The target is a CRISPR-associated protein from Ignavibacteria, possibly a single domain of it.

Target sequence: MQKFLINYTNHPSNKWSVEQTEDALQQWTGIIDFAFPVIEPEWNREELETTFNNFLEEVKEMMACEGRELESADFLVMGDFRYTYYTVNRLKEMGLLVFSHAGRRNVVETDNKTISQFKFIRFVEYF

Starting nanobody, numbered sequentially along the chain: QVKLQESGGGLVQPGESLTLSCAVSVRISSFDEVGWYRQAPGKQREMVASITSGGRTNYLDSVKGRFTVSRDNTKNTVKLQMNSLKPEDTAIYYCNAVRKHGSASAYYWGQGTQVTVSS

Predicted starting complex, target first:
Amino acid sequence: MQKFLINYTNHPSNKWSVEQTEDALQQWTGIIDFAFPVIEPEWNREELETTFNNFLEEVKEMMACEGRELESADFLVMGDFRYTYYTVNRLKEMGLLVFSHAGRRNVVETDNKTISQFKFIRFVEYF
Amino acid sequence: QVKLQESGGGLVQPGESLTLSCAVSVRISSFDEVGWYRQAPGKQREMVASITSGGRTNYLDSVKGRFTVSRDNTKNTVKLQMNSLKPEDTAIYYCNAVRKHGSASAYYWGQGTQVTVSS
């Protein structure tokens, strides 16, 4: 099955760790980056809905360029809490798979600084 | 459908040369950019060299003058000529291709080929 991961986050996939990229490539043929939008504090449901509908149309266009239907797309969504919640619910209502990622942050303290490292572990489906 | 397959990695001594090749299963002219990334042990993956559909190249500063990226649209291959290799070049090298549409970018990756430059 030829499926694509729609990366709807502010972390472009060419900047992911190799571990994250390799894990993704076990499931998906390619990764399509869409920048997560800036959500204005004044926005209500209507603005979120318009933003989502525009995003979905762009996804359909990009999938068509790859010769695929929308149903071949799975989604990675992380960003502003309100819009992430709205987006995940809309996509799940459409029967599409939606993920976040999980990892560990290792902290090492020295006399003069704290060093924090994020390690990707897995993609996790929103339920 | 889109598949990238690297070859040409291996073990060499400092100062030697290697040529990496990446076979692409579709017309390479359909991509806006192709190139190479690498990951050394304990380091983050970094872009090494890229070439756009218009022929413009970009290189990591530490490899400029030593590495040359090229593409052959007829053979659907991307090559990386690596000259004057140094131990610091030891890494897994990944072929990469990018297709752009509007604000979206689709990234495709190979599985990597090991390059080891002995000390």

All structures here were computed, and every binding outcome reflects an assessment of the predicted interface rather than a measurement.

The first variant combined Ala104→Gly and Ala106→Leu in the nanobody's CDR3, and it was a better predicted binder. Ala106 had rested against the target's Ile32, whereas leucine also reached Phe4, Gly30, Met62 and Glu66, spanning strand and helix. Gly104 only grazed the target's Phe34 and Met62, which alanine had lain against. Fuller coverage of a largely nonpolar patch plausibly helped, though the mutations were not tested separately. This variant became the template.

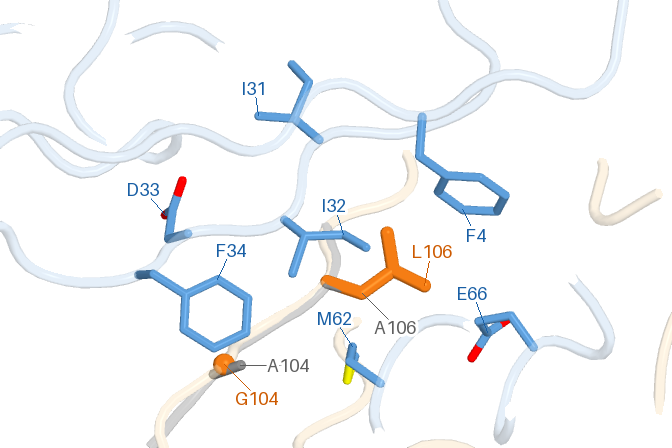
Ala106→Leu and Ala104→Gly near the target's Phe4, Ile32, Phe34 and Met62, with old side chains gray, new ones orange and target residues blue. Here and below, any dashes link polar atoms that lie close in one sampled model; the text follows the consensus of the predictions, so the two can differ.

With Ser103→Arg, Gly104→Asn and Tyr107→Trp, all in CDR3, predicted affinity decreased. Arg103 replaced serine's hydrogen bonds to the target's Glu58 with a salt bridge, and Asn104 settled against Phe34 and Met62. Trp107 kept tyrosine's contacts with the target's Asn14 and Ile31 and formed a hydrogen bond to Asp33. These mostly favorable-looking contacts did not explain the decline.

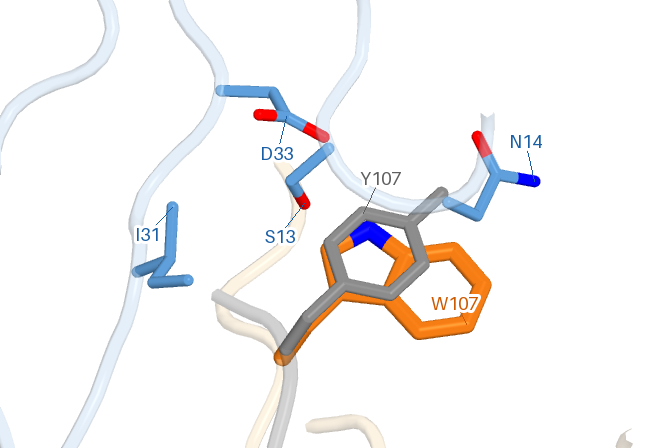
Tyr107→Trp beside the target's Asn14, Ile31 and Asp33.

Ser105→Phe with Tyr108→Asn left predicted binding about the same, and the template was retained. Position 105 bonded to the target's Asp33 backbone to backbone, which phenylalanine could do as well as serine. Asn108 lost tyrosine's hydrogen bond to the target's Glu66 and found no lasting partner, suggesting that this bond was dispensable, unless the other mutation compensated.

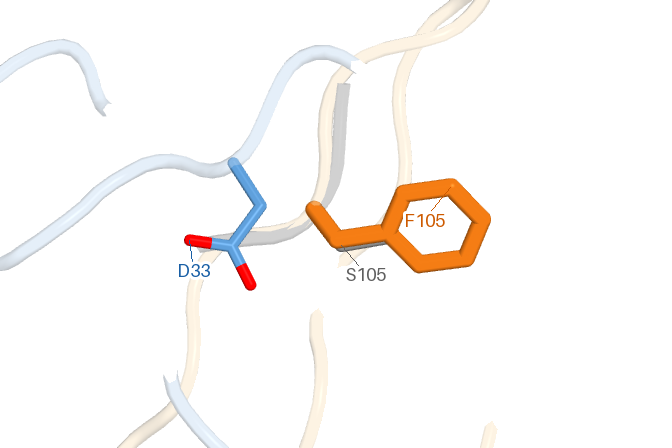
Ser105→Phe beside the target's Asp33.

A variant carrying Ile28→Val in CDR1, with Lys100→Tyr and Ser103→Lys in CDR3, was predicted to bind more tightly. Positions 28 and 100 had no persistent target contact before or after. Lys103 gave up serine's side-chain hydrogen bond to the target's Glu58, kept the backbone one, and lay against Phe34. Lysine's hydrocarbon stem suits an aromatic neighbor, and its charge may suit this acidic region, but indirect effects of the other mutations could not be excluded. All three entered the template.

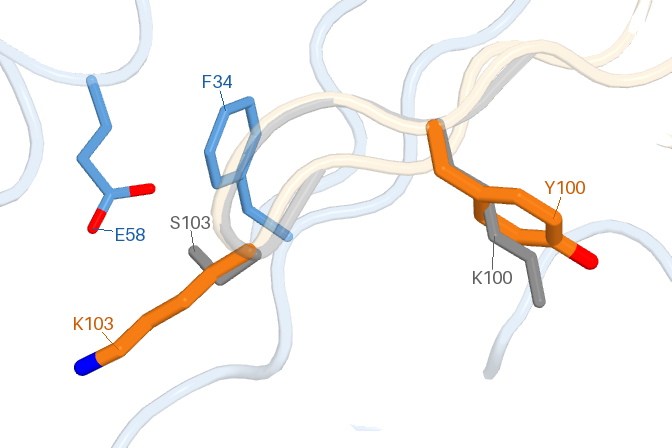
Ser103→Lys and Lys100→Tyr, with the target's Phe34 and Glu58.

Gly104→Asp, Ser105→Asp and Tyr107→Ile together had a strongly negative predicted effect. The nanobody could not be placed reliably on the target, so the new contacts were unknown. In the template, this stretch ran along the target's Ile31 to Asp33. Added negative charge near Asp33 and Glu58 may have been repulsive, and isoleucine removed the ring that had met Asn14.

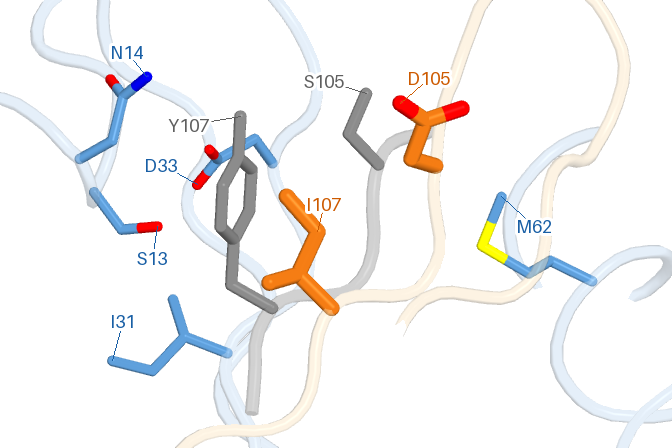
Tyr107→Ile and Ser105→Asp near the target's Asn14, Ile31 and Asp33.

The combination of His101→Tyr, Ser105→Tyr and Leu106→Phe was a much poorer predicted binder. Again, no trustworthy binding arrangement emerged. His101 had lain along the target's helix at Glu61, Met62 and Cys65, with Leu106 fitted between that helix and the strands. Larger rings may have crowded these sites, although no single mutation could be blamed.

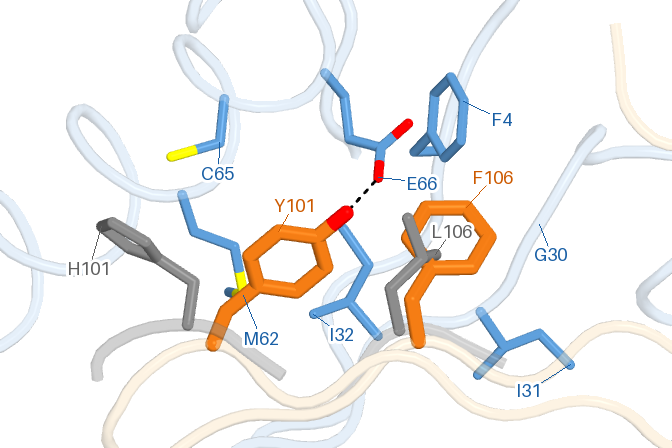
Leu106→Phe and His101→Tyr near the target's Phe4, Ile32, Met62 and Cys65.

Predicted affinity fell sharply with Lys103→Val, Gly104→Tyr and Ser105→Phe. Val103 lost lysine's contacts with the target's Phe34 and Glu58. Tyr104 pressed against Phe34 and Met62, but Phe105 no longer made the backbone bond to Asp33, and the framework's Tyr37 lost its hold on the target's Asn14. Since Phe105 had preserved that backbone bond earlier, its new neighbors may have pushed the loop out of place.

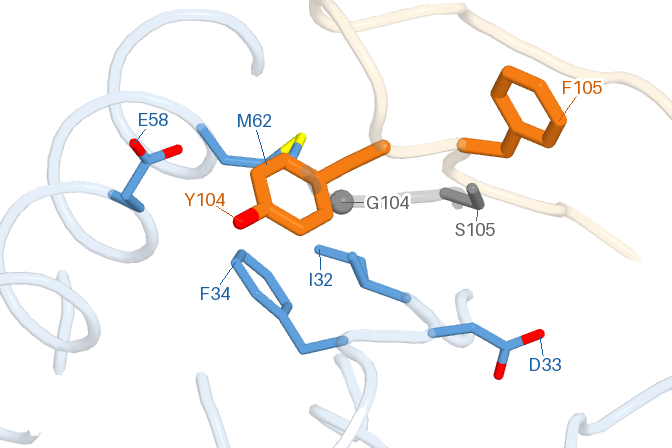
Gly104→Tyr and Ser105→Phe near the target's Asp33, Phe34 and Met62.

Leu106→Tyr alone was predicted to bind far more weakly. Tyrosine still met the target's Phe4, Gly30 and Ile32 but lost Met62 and Glu66 on the helix, while the nanobody's Lys103 parted from Phe34 and Glu58. The long, rigid ring apparently fitted this space less well than leucine's branched side chain, with consequences elsewhere in the loop.

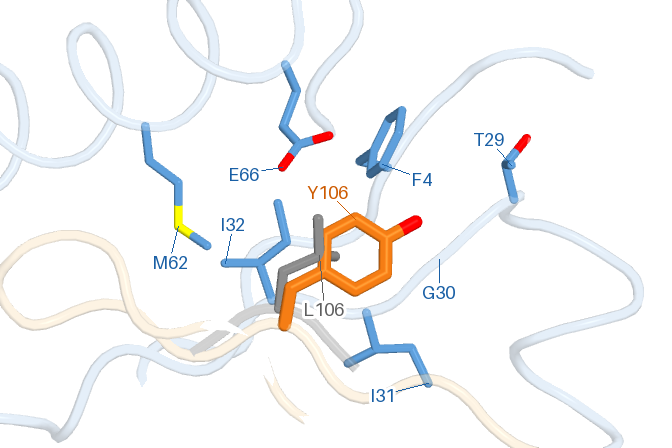
Leu106→Tyr among the target's Phe4, Gly30, Ile32, Met62 and Glu66.

For Arg99→Ile, Lys103→His and Tyr107→Thr, the predicted effect was negative. Ile99 could not reproduce arginine's salt bridge to the target's Glu66. His103 engaged Glu58 more closely but left Phe34. Thr107 preserved the backbone bond to the target's Ile31 while losing the ring's contacts with Asn14 and Asp33. Any of these losses could have contributed.

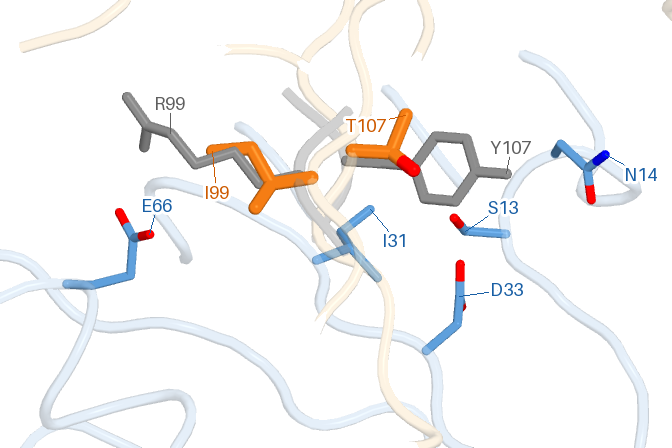
Tyr107→Thr and Arg99→Ile, with the target's Asn14, Ile31, Asp33 and Glu66.

Lys103→Ser paired with Tyr108→Lys made a poorer predicted binder. Serine regained its side-chain bond to the target's Glu58 at the expense of the Phe34 contact. In this template, Tyr108 lay against the target's Phe4, Thr29 and Gly30 and bonded to Glu66, whereas lysine offered only a hydrogen bond to the Thr29 backbone. Both mutations sacrificed close packing, a possible reason for the decline.

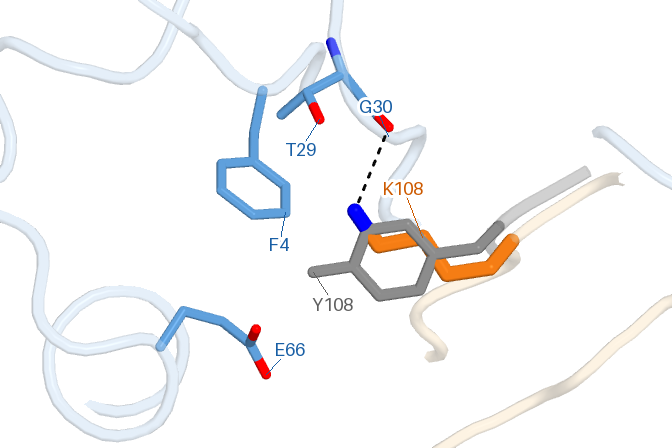
Tyr108→Lys near the target's Phe4, Thr29, Gly30 and Glu66.

When His101→Arg, Lys103→Ser and Gly104→Ala were combined, predicted affinity decreased greatly. Arg101 kept histidine's contact with the target's Met62 but lost Glu61 and Cys65, forming no salt bridge despite the nearby glutamates. Ser103 hydrogen-bonded to Glu58 and left Phe34, which Ala104 now touched. Histidine's compact ring may suit the helix better, but the accompanying reversions prevented a firm conclusion.

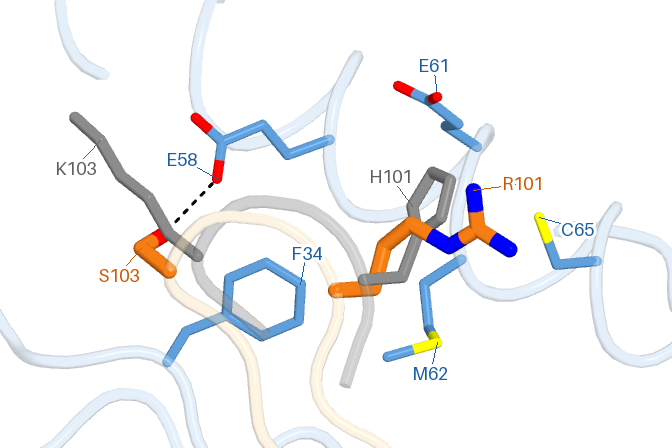
His101→Arg and Lys103→Ser near the target's Phe34, Glu58, Glu61, Met62 and Cys65.

The variant with Arg99→Tyr, Gly102→Tyr and Gly104→Pro was predicted to bind much more weakly. Its position on the target was too uncertain to assign contacts. It removed the arginine that paired with the target's Glu66, along with glycines that had skimmed Glu58 and the region around Phe34. Glycine permits backbone angles that tyrosine and especially proline resist, so the loop may have lost its binding shape.

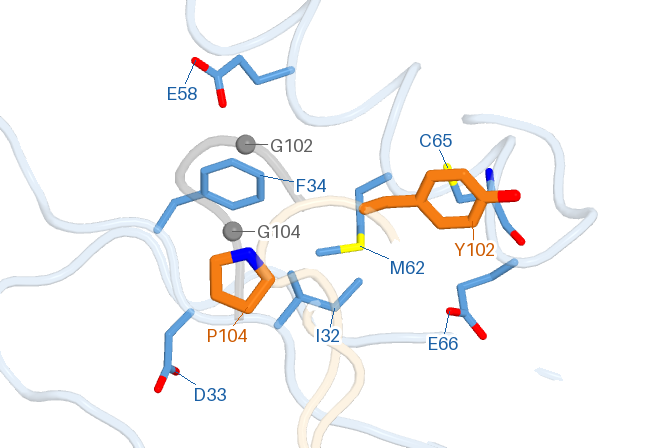
Gly104→Pro and Gly102→Tyr, laid onto the template's pose, near the target's Asp33, Phe34, Glu58 and Met62.

On its own, Leu106→Pro had a large negative predicted effect. Proline retained leucine's target neighbors apart from Gly30, but the nanobody shifted. Its Tyr37 lost the target's Asn14 and its His101 lost Glu61, and new framework contacts did not compensate. Proline's constrained backbone probably distorted the segment running along the target's strand.

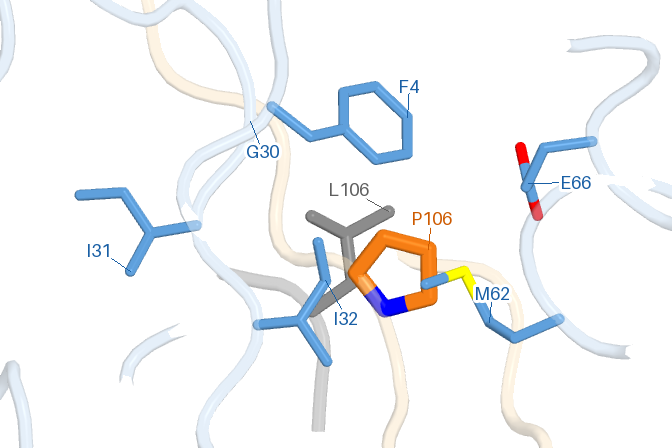
Leu106→Pro among the target's Phe4, Gly30, Ile32, Met62 and Glu66.

Tyr107→Trp, tested alone, increased predicted affinity. Tryptophan maintained the contact with the target's Asn14 and the backbone bond to Ile31, and it replaced simple contact with Asp33 by a hydrogen bond, for which its indole NH is a natural donor. The gain came even though Leu106 lost the target's Met62 and Tyr108 its bond to Glu66. This suggested that the earlier decline with Trp107 had arisen from the accompanying Arg103 or Asn104. Trp107 joined the template.

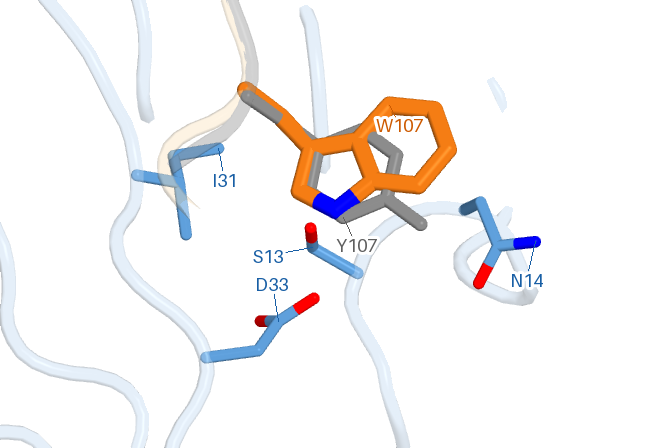
Tyr107→Trp beside the target's Asn14, Ile31 and Asp33.

Arg99→Gly yielded a poorer predicted binder. The salt bridge to the target's Glu66 disappeared, and glycine made no stable contact in its place. This single mutation supported a role for the charge pair, although added loop flexibility might also have mattered.

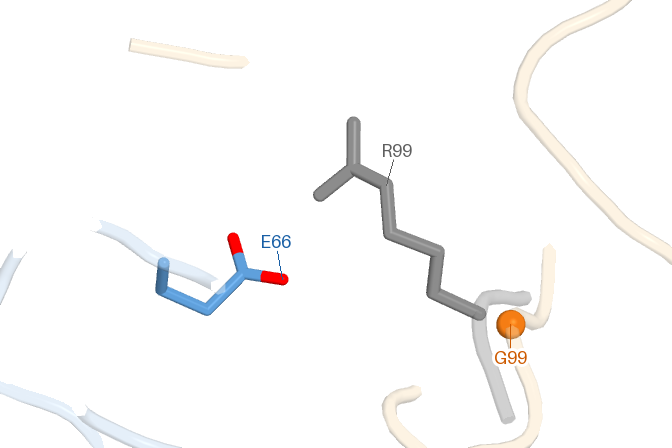
Arg99→Gly beside the target's Glu66.

The best design was therefore the template carrying Ile28→Val, Lys100→Tyr, Ser103→Lys, Ala104→Gly, Ala106→Leu and Tyr107→Trp. It was a far better predicted binder than the starting nanobody, with a confidently modelled interface.

Final sequence: QVKLQESGGGLVQPGESLTLSCAVSVRVSSFDEVGWYRQAPGKQREMVASITSGGRTNYLDSVKGRFTVSRDNTKNTVKLQMNSLKPEDTAIYYCNAVRYHGKGSLWYWGQGTQVTVSS

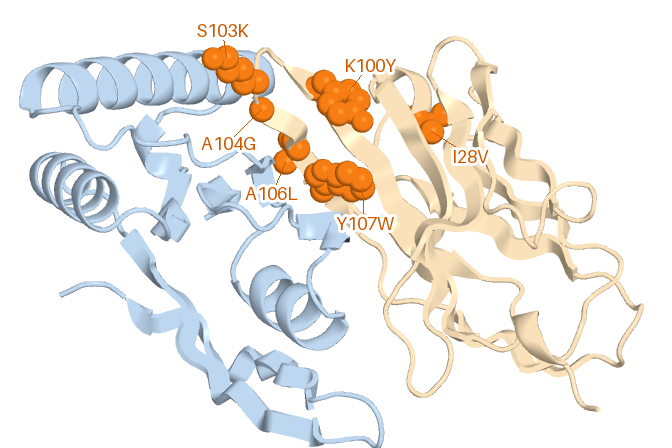
The whole final complex, with the target pale blue, the binder pale orange and side chains that differ from the start as orange spheres.

The predictions favor a CDR3 that runs along the target's strand, with backbone bonds from binder positions 105 and 107 to Asp33 and Ile31. The clearest side-chain preferences were leucine at 106 against the target's Phe4 and Ile32, tryptophan at 107 between Asn14 and Asp33, and arginine at 99 opposite Glu66. Evidence from combined mutations also favored His101 along the helix, Lys103 beside Phe34 and flexible glycine at 104, with weaker support for Tyr108. The framework's Tyr37, Gln39, Arg45, Tyr94 and Trp109 covered the target's Asn14 to Leu25 region, but were never varied. The predictions argue against tyrosine or proline at 106 and against removing Arg99. Less certainly, they also disfavor acidic residues near the target's Asp33 and bulky or rigid replacements for the loop's glycines.